# Stepwise editing of a nanobody against an SprT domain-containing protein

The target was an SprT domain-containing protein from Bacteroidota.

Target sequence: MGDTLKFKHILSKYLPDDFVPYITDLIIQSDVKFKIVAPRRTKLGDFKAKGNESNKSQITINGDLNPYAFLITTLHELAHLYTFNKYKYKVRPHGKEWKREFSILLNPILIHDALPNELKFALEKSIQNLKASSCSDIHLSRVLKKYDPSKRTVSLEELDENTPFTINKKTYLKGKLRRTRYLCKEMSSGKSYLIHALAEVNKLE

Starting nanobody, numbered sequentially along the chain: EVQLVESGGGLVQAGGSLRLSCVASGITSKRKILAWYRQPPGNERDWVATISESFKSVADSVKGRFTVSRDNAKNTLYLQMNSLEPEDTATYYCWDLFSQIWGQGTLVTVSS

Modelled complex:
């Protein structure tokens, strides 16, 4: 009871809202030790099977993932958990058994209206490819990256003319250079401002 | 020990309705994730629906016609099947995701 509310609250910060209930129920039912961790460069998630040192299996997921990458990475690691529960060490980590478990976990979300069609097709293709996991599937990785926030802090001079950008929650359209400043139009007000060429801005795309 | 017993199958005319039940015993977790699968004659088992405490989903092929539900007090999973078509003819199985236990199945035959 309390665990459900706690996990839903935490997971709502990381997952698409429509899938929070499903992932919450999976984590609680599996009784896995689930941790959201600081970003790691070498992996997006990790599964550690229970053994002599721990009576619970553990899943860790990087906290900086976009919501769809977080969803798919979590299901990837849960597929390892269910594969381990059924087969222990008798099978390859990303063999046909893992693919079957991953497919089972994906079924309820693949047909959900909240899942973007391009991602649905990439996942279906990844499942059909026995050589690829979600971590190593280049096409799936490219599709997932499209949902990363467009977050680039660059100097204003680096943008092309007529490129939108933000400063302090306000959106501007880059205009022409006037000495050391660009004439930029604020989109909400329609007013023009002279903004220094070296100003640090967030590029919109 | 987890046991799943399906019931409610039978012969029904196309366009008719049928409600399947799956009584689950030996389940100690309140958060069971249960599913319906079906196996058409000569084919593999196909996913039909999944339900948990907070989430439910049905396959595209039955969307709008089938509804999955549960009664926690009775420890029972239901599949309400409306507007049945001959292609829905199959043995229907209840399945528990965590234990990976299947029921024995209940046969549904839809005549034209």

All structures, and all judgments of whether an edit strengthened, weakened or preserved binding, were computed rather than measured.

## 1. S54V

Binder Ser54, in CDR2, hydrogen-bonded to target Lys8 and Asp25, engaging the latter through its backbone as well. What S54V did to predicted binding was weaken it greatly. The variant could not be placed reliably on the target, probably because valine has no hydroxyl to offer these charged partners. The starting design remained the running best.

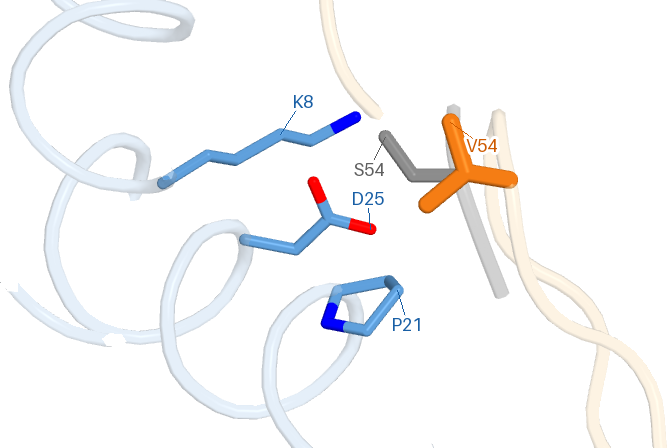
Close-up of S54V, with the old side chain in gray, the new one in orange, and target Lys8, Pro21 and Asp25 in blue. Dashes in these pictures mark polar contacts in a single prediction; the description keeps to bonds found in a majority of the models.

## 2. I33L and A59K

Binder Ile33, in CDR1, rested against target Asp25, Leu26 and Gln29, while Ala59, in CDR2, grazed target Ile111. Introducing I33L and A59K decreased the predicted affinity, and neither was kept. Leu33 met target Tyr22 and Leu26 but left Asp25 and Gln29, and Lys59 stayed peripheral. Binder Glu53 also lost its backbone bond to Asp25, and binder Leu97 its contact with target Tyr82. Leucine's different branching may fit this helix less well, although the edits were not separated.

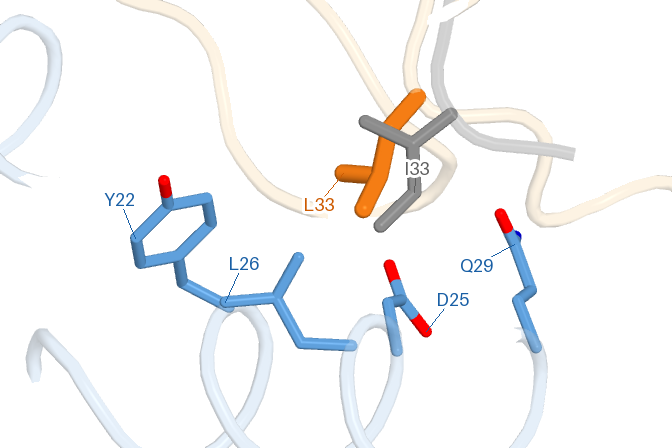
Close-up of I33L with target Tyr22, Asp25, Leu26 and Gln29.

## 3. K32R

Binder Lys32, in CDR1, made only marginal contact with target Gln29. For the K32R variant, the computed strength of binding grew, making it the running best. Arg32 lay against Gln29, binder Arg31 formed a salt bridge with target Asp25, and binder Gln100 hydrogen-bonded to target Lys86. These gains, perhaps helped by arginine's broad guanidinium group, apparently outweighed losing the Glu53 backbone bond to Asp25 and the Leu97 contact with target Leu26.

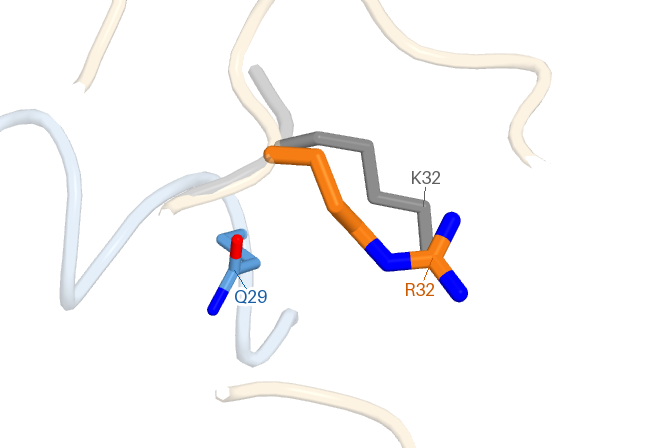
Close-up of K32R with target Gln29.

## 4. R32N and S57D

Binder Arg32 leaned on target Gln29, and Ser57, in CDR2, sat against target Pro108 and hydrogen-bonded to its backbone. The predicted outcome of R32N with S57D for engagement of the target was a large loss, and both were discarded. No dependable model of the complex emerged. Aspartate normally cannot donate a side-chain hydrogen bond to a backbone carbonyl, which is a plausible cause, but shortening residue 32 may also have mattered.

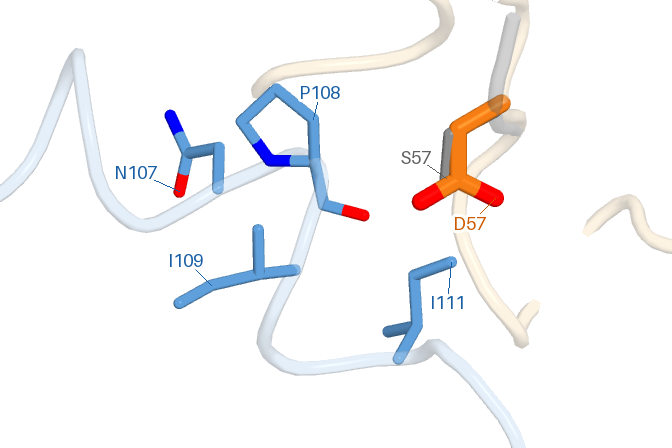
Close-up of S57D, laid onto the earlier design's pose, with target Asn107, Pro108, Ile109 and Ile111.

## 5. E53H

Binder Glu53, in CDR2, only brushed target Asp25. In this binder, E53H did not appreciably alter predicted binding, and the running best stood. His53 was just as loosely involved with Asp25, suggesting that side-chain charge mattered little here.

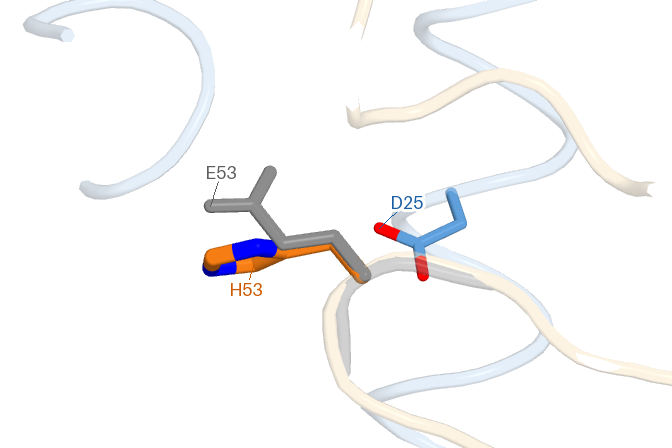
Close-up of E53H with target Asp25.

## 6. S52N

Binder Ser52, in CDR2, nestled against target Asp25 and hydrogen-bonded to it. Modelled binding after S52N was much weaker, so serine stayed. Asn52 bonded to Asp25 and the backbone of target Pro21, but among several shifts elsewhere, binder Ser54 lost its bonds to Asp25. The larger amide probably made its own contacts at its neighbor's expense.

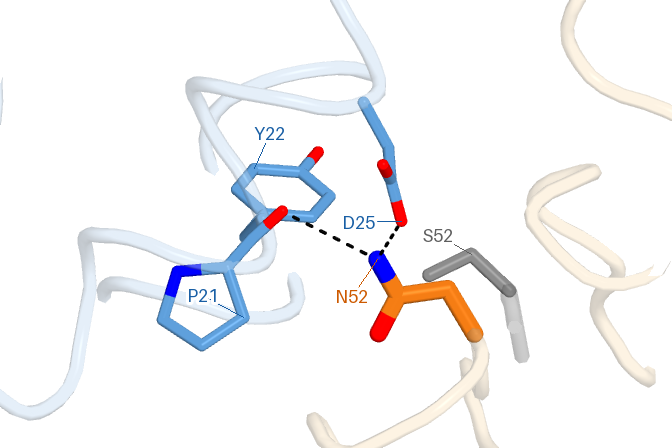
Close-up of S52N with target Pro21, Tyr22 and Asp25.

## 7. L97V

Binder Leu97, in CDR3, made hydrophobic contact with target Tyr82 and Leu105. What L97V did to computed binding was weaken it, and leucine was retained. Val97 touched Tyr82 but no longer Leu105, presumably being too short to span the patch. The binder also lost the Ser54 backbone bond to target Asp25 and the Gln100 bond to target Lys86.

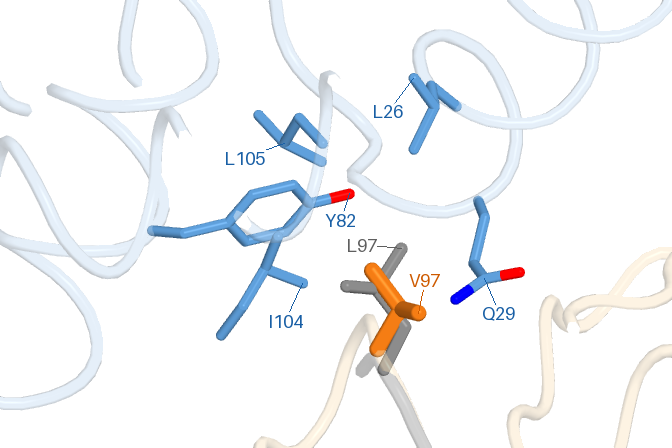
Close-up of L97V with target Leu26, Gln29, Tyr82, Ile104 and Leu105.

## 8. S54R and L97F

Binder Ser54 hydrogen-bonded to target Asp25, and binder Leu97 lay across target Tyr82 and Leu105. Introducing S54R and L97F sharply decreased the expected affinity, and the pair was dropped. Arg54 brought a positive charge close to target Lys8, while Phe97 contacted target Leu26, Ile104 and Leu105 but not Tyr82. The binder's Arg31 salt bridge and Gln100 bond to Lys86 disappeared. Repulsion and the missing hydroxyl at position 54 were likely causes, leaving phenylalanine's own effect unresolved.

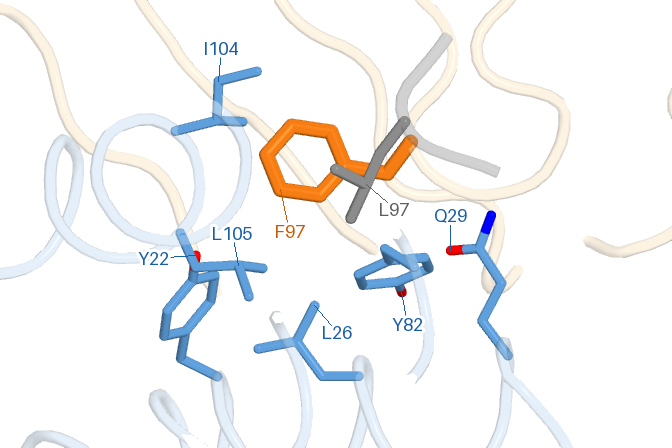
Close-up of L97F with target residues including Leu26, Tyr82, Ile104 and Leu105.

## 9. S54I

Binder Ser54 held target Asp25 through both side chain and backbone. For the S54I variant, the predicted strength of binding shrank greatly, leaving the running best unchanged. The binder's position on the target became uncertain. Like valine, isoleucine probably put a branched, nonpolar group where a small hydrogen-bond donor fitted.

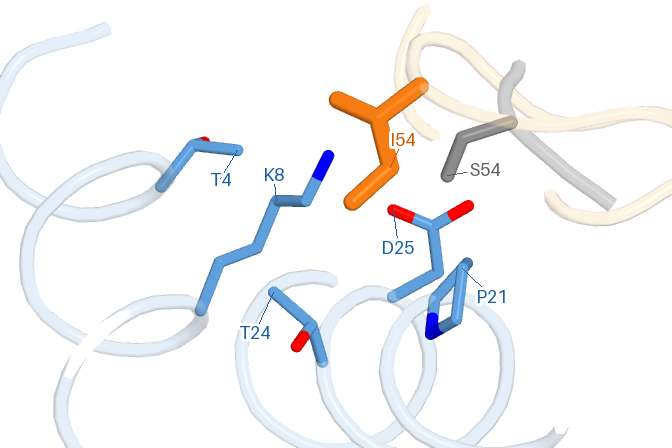
Close-up of S54I with target Thr4, Lys8, Pro21, Thr24 and Asp25.

## 10. E53P

Binder Glu53 had only glancing contact with target Asp25. The computed outcome of E53P for engagement of the target was a large improvement, and the variant became the running best. Pro53 pressed against Asp25, although binder Arg31 let go of target Thr4 and Ile28. Because proline restricts the backbone, it may have held CDR2 in a shape that presented the flanking Ser52 and Ser54 to Asp25.

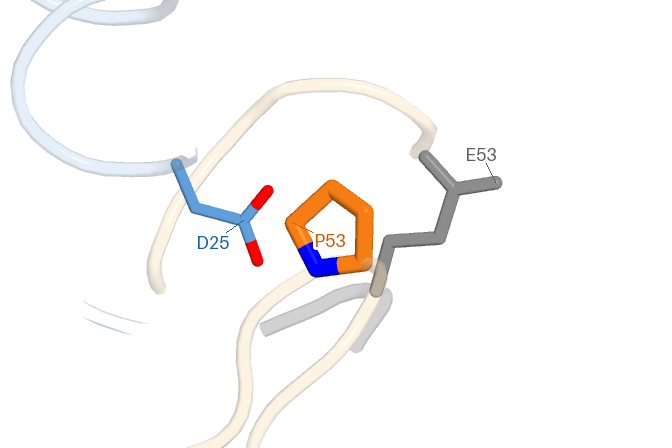
Close-up of E53P with target Asp25.

## 11. P53G and F98W

Binder Pro53 abutted target Asp25, and Phe98, in CDR3, covered target Gln29 and Ser30. In this binder, P53G with F98W reduced predicted binding, and neither was carried forward. Trp98 additionally reached target Tyr82, and the binder gained some CDR1 contacts, but Gly53 scarcely met Asp25. Binder Ser52 lost its packing there, and Ser54 lost its bond to target Lys8 and its backbone bond to Asp25. Glycine may have loosened the loop, though a cost from tryptophan could not be excluded.

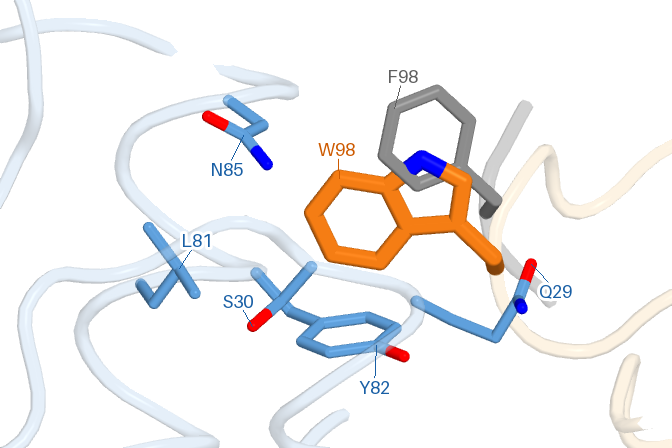
Close-up of F98W with target Gln29, Ser30, Leu81, Tyr82 and Asn85.

## 12. S52H

Binder Ser52 touched and hydrogen-bonded to target Asp25. Predicted binding after S52H was far weaker, and the edit was set aside. His52 kept a bond to Asp25 and also reached target Pro21 and Tyr22. However, CDR1 contacts were rearranged: despite some gains, Arg32 left target Gln29, and Ile33 lost its Asp25 contact and its backbone bond to Gln29. The ring was probably too bulky for this site.

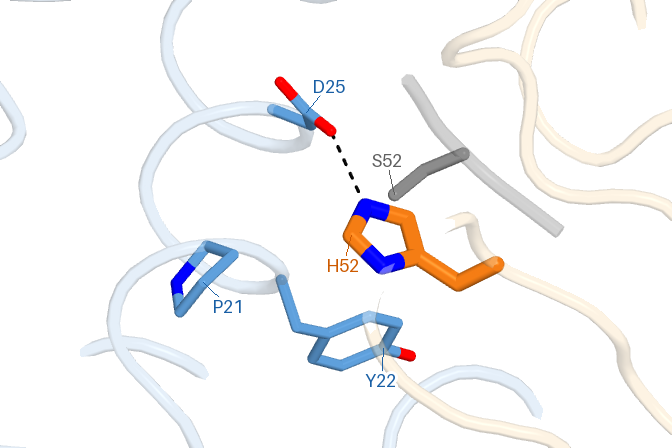
Close-up of S52H with target Pro21, Tyr22 and Asp25.

## 13. T50P

Binder Thr50, in CDR2, rested on target Pro108. What T50P did to modelled binding was weaken it severely, so threonine remained. No reliable arrangement of the complex was found, leaving no contacts to interpret. This position normally lies in a nanobody β-strand, which proline could have distorted.

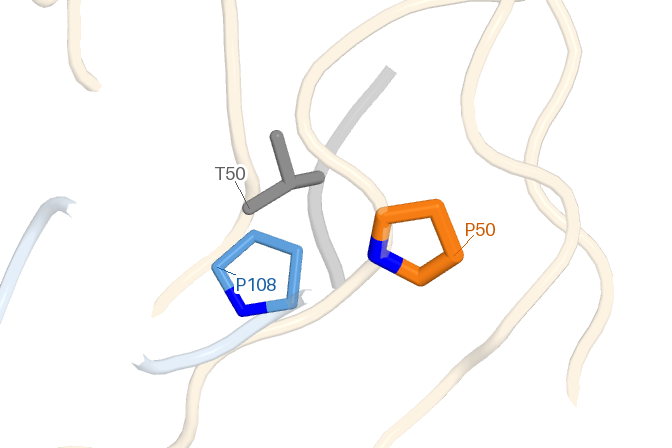
Close-up of T50P, laid onto the earlier design's pose, with target Pro108.

## 14. R31F

In the running best, Arg31 of CDR1 merely skimmed target Ile28 and Gln29. Introducing R31F left the predicted affinity essentially unchanged, and it was not adopted. Phe31 settled against Ile28, but this hydrophobic contact apparently brought little net benefit.

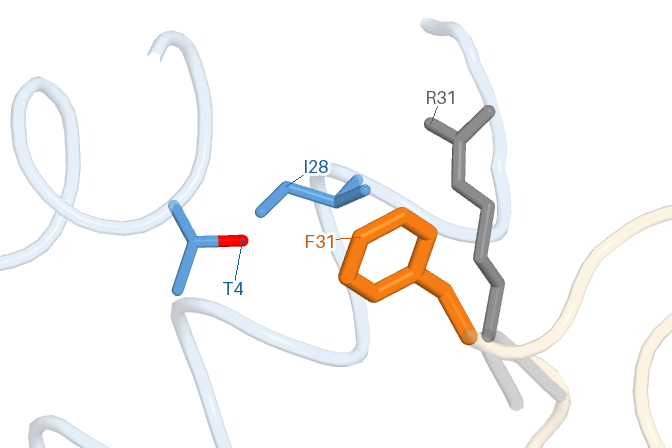
Close-up of R31F with target Thr4 and Ile28.

## 15. S52T and F98K

Binder Ser52 hydrogen-bonded to target Asp25, and binder Phe98 lay over target Gln29 and Ser30. For the variant with S52T and F98K, the predicted strength of binding grew, and both edits were kept. Thr52 preserved the Asp25 interactions and added contact with target Tyr22. Lys98 touched Gln29 alone, while binder Arg32 lost its packing there. Threonine plausibly helped by adding a methyl group while keeping the hydroxyl, but neither edit was tested alone.

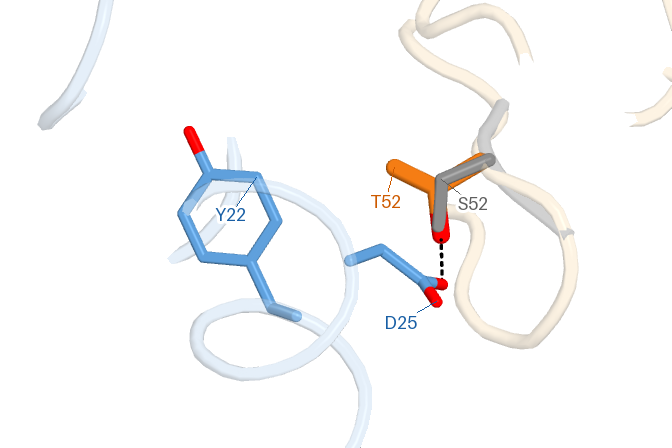
Close-up of S52T with target Tyr22 and Asp25.

## Final design and interface preferences

The overall best design carried K32R, S52T, E53P and F98K. It had a confidently modelled interface and was predicted to bind far better than the starting nanobody.

Final sequence: EVQLVESGGGLVQAGGSLRLSCVASGITSKRRILAWYRQPPGNERDWVATITPSFKSVADSVKGRFTVSRDNAKNTLYLQMNSLEPEDTATYYCWDLKSQIWGQGTLVTVSS

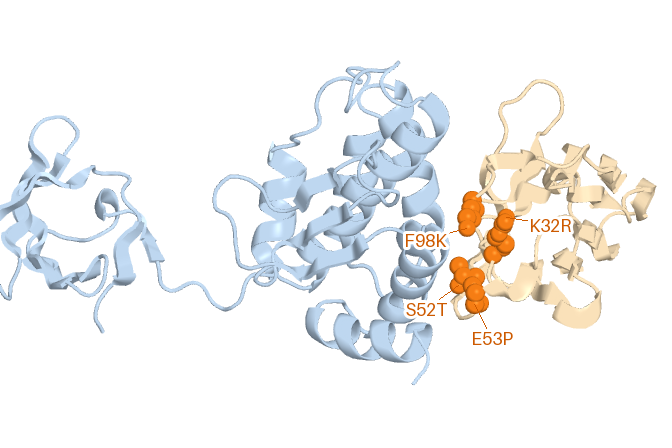
The whole final complex, with the target in pale blue, the binder in pale orange and the side chains that differ from the start as orange spheres.

Above all, the predictions favored a compact CDR2 around target Asp25: a small hydroxyl-bearing residue at binder position 52, proline at 53, and serine at 54, which also reached target Lys8. They preferred arginine to lysine at 32, and leucine to valine at 97, opposite target Tyr82 and Leu105. Ile33 and Lys98 both met target Gln29, but were assessed only in paired edits. Position 31 tolerated arginine or phenylalanine.

Binder Thr50 and Ser57 engaged target Pro108. Unedited binder residues completed the interface: aromatic Trp47, Phe55 and Trp95 covered largely hydrophobic surfaces, Asp60 and Lys63 formed salt bridges with target Lys120 and Asp113, and Gln100 hydrogen-bonded to target Lys86 and Glu101.

The predictions disfavored asparagine or histidine at 52, branched hydrophobic residues at 54 and proline at 50. Paired edits also cast doubt on glycine at 53, arginine at 54 and aspartate at 57. Extra contacts from bulkier CDR2 side chains appeared less valuable than an intact network around target Asp25.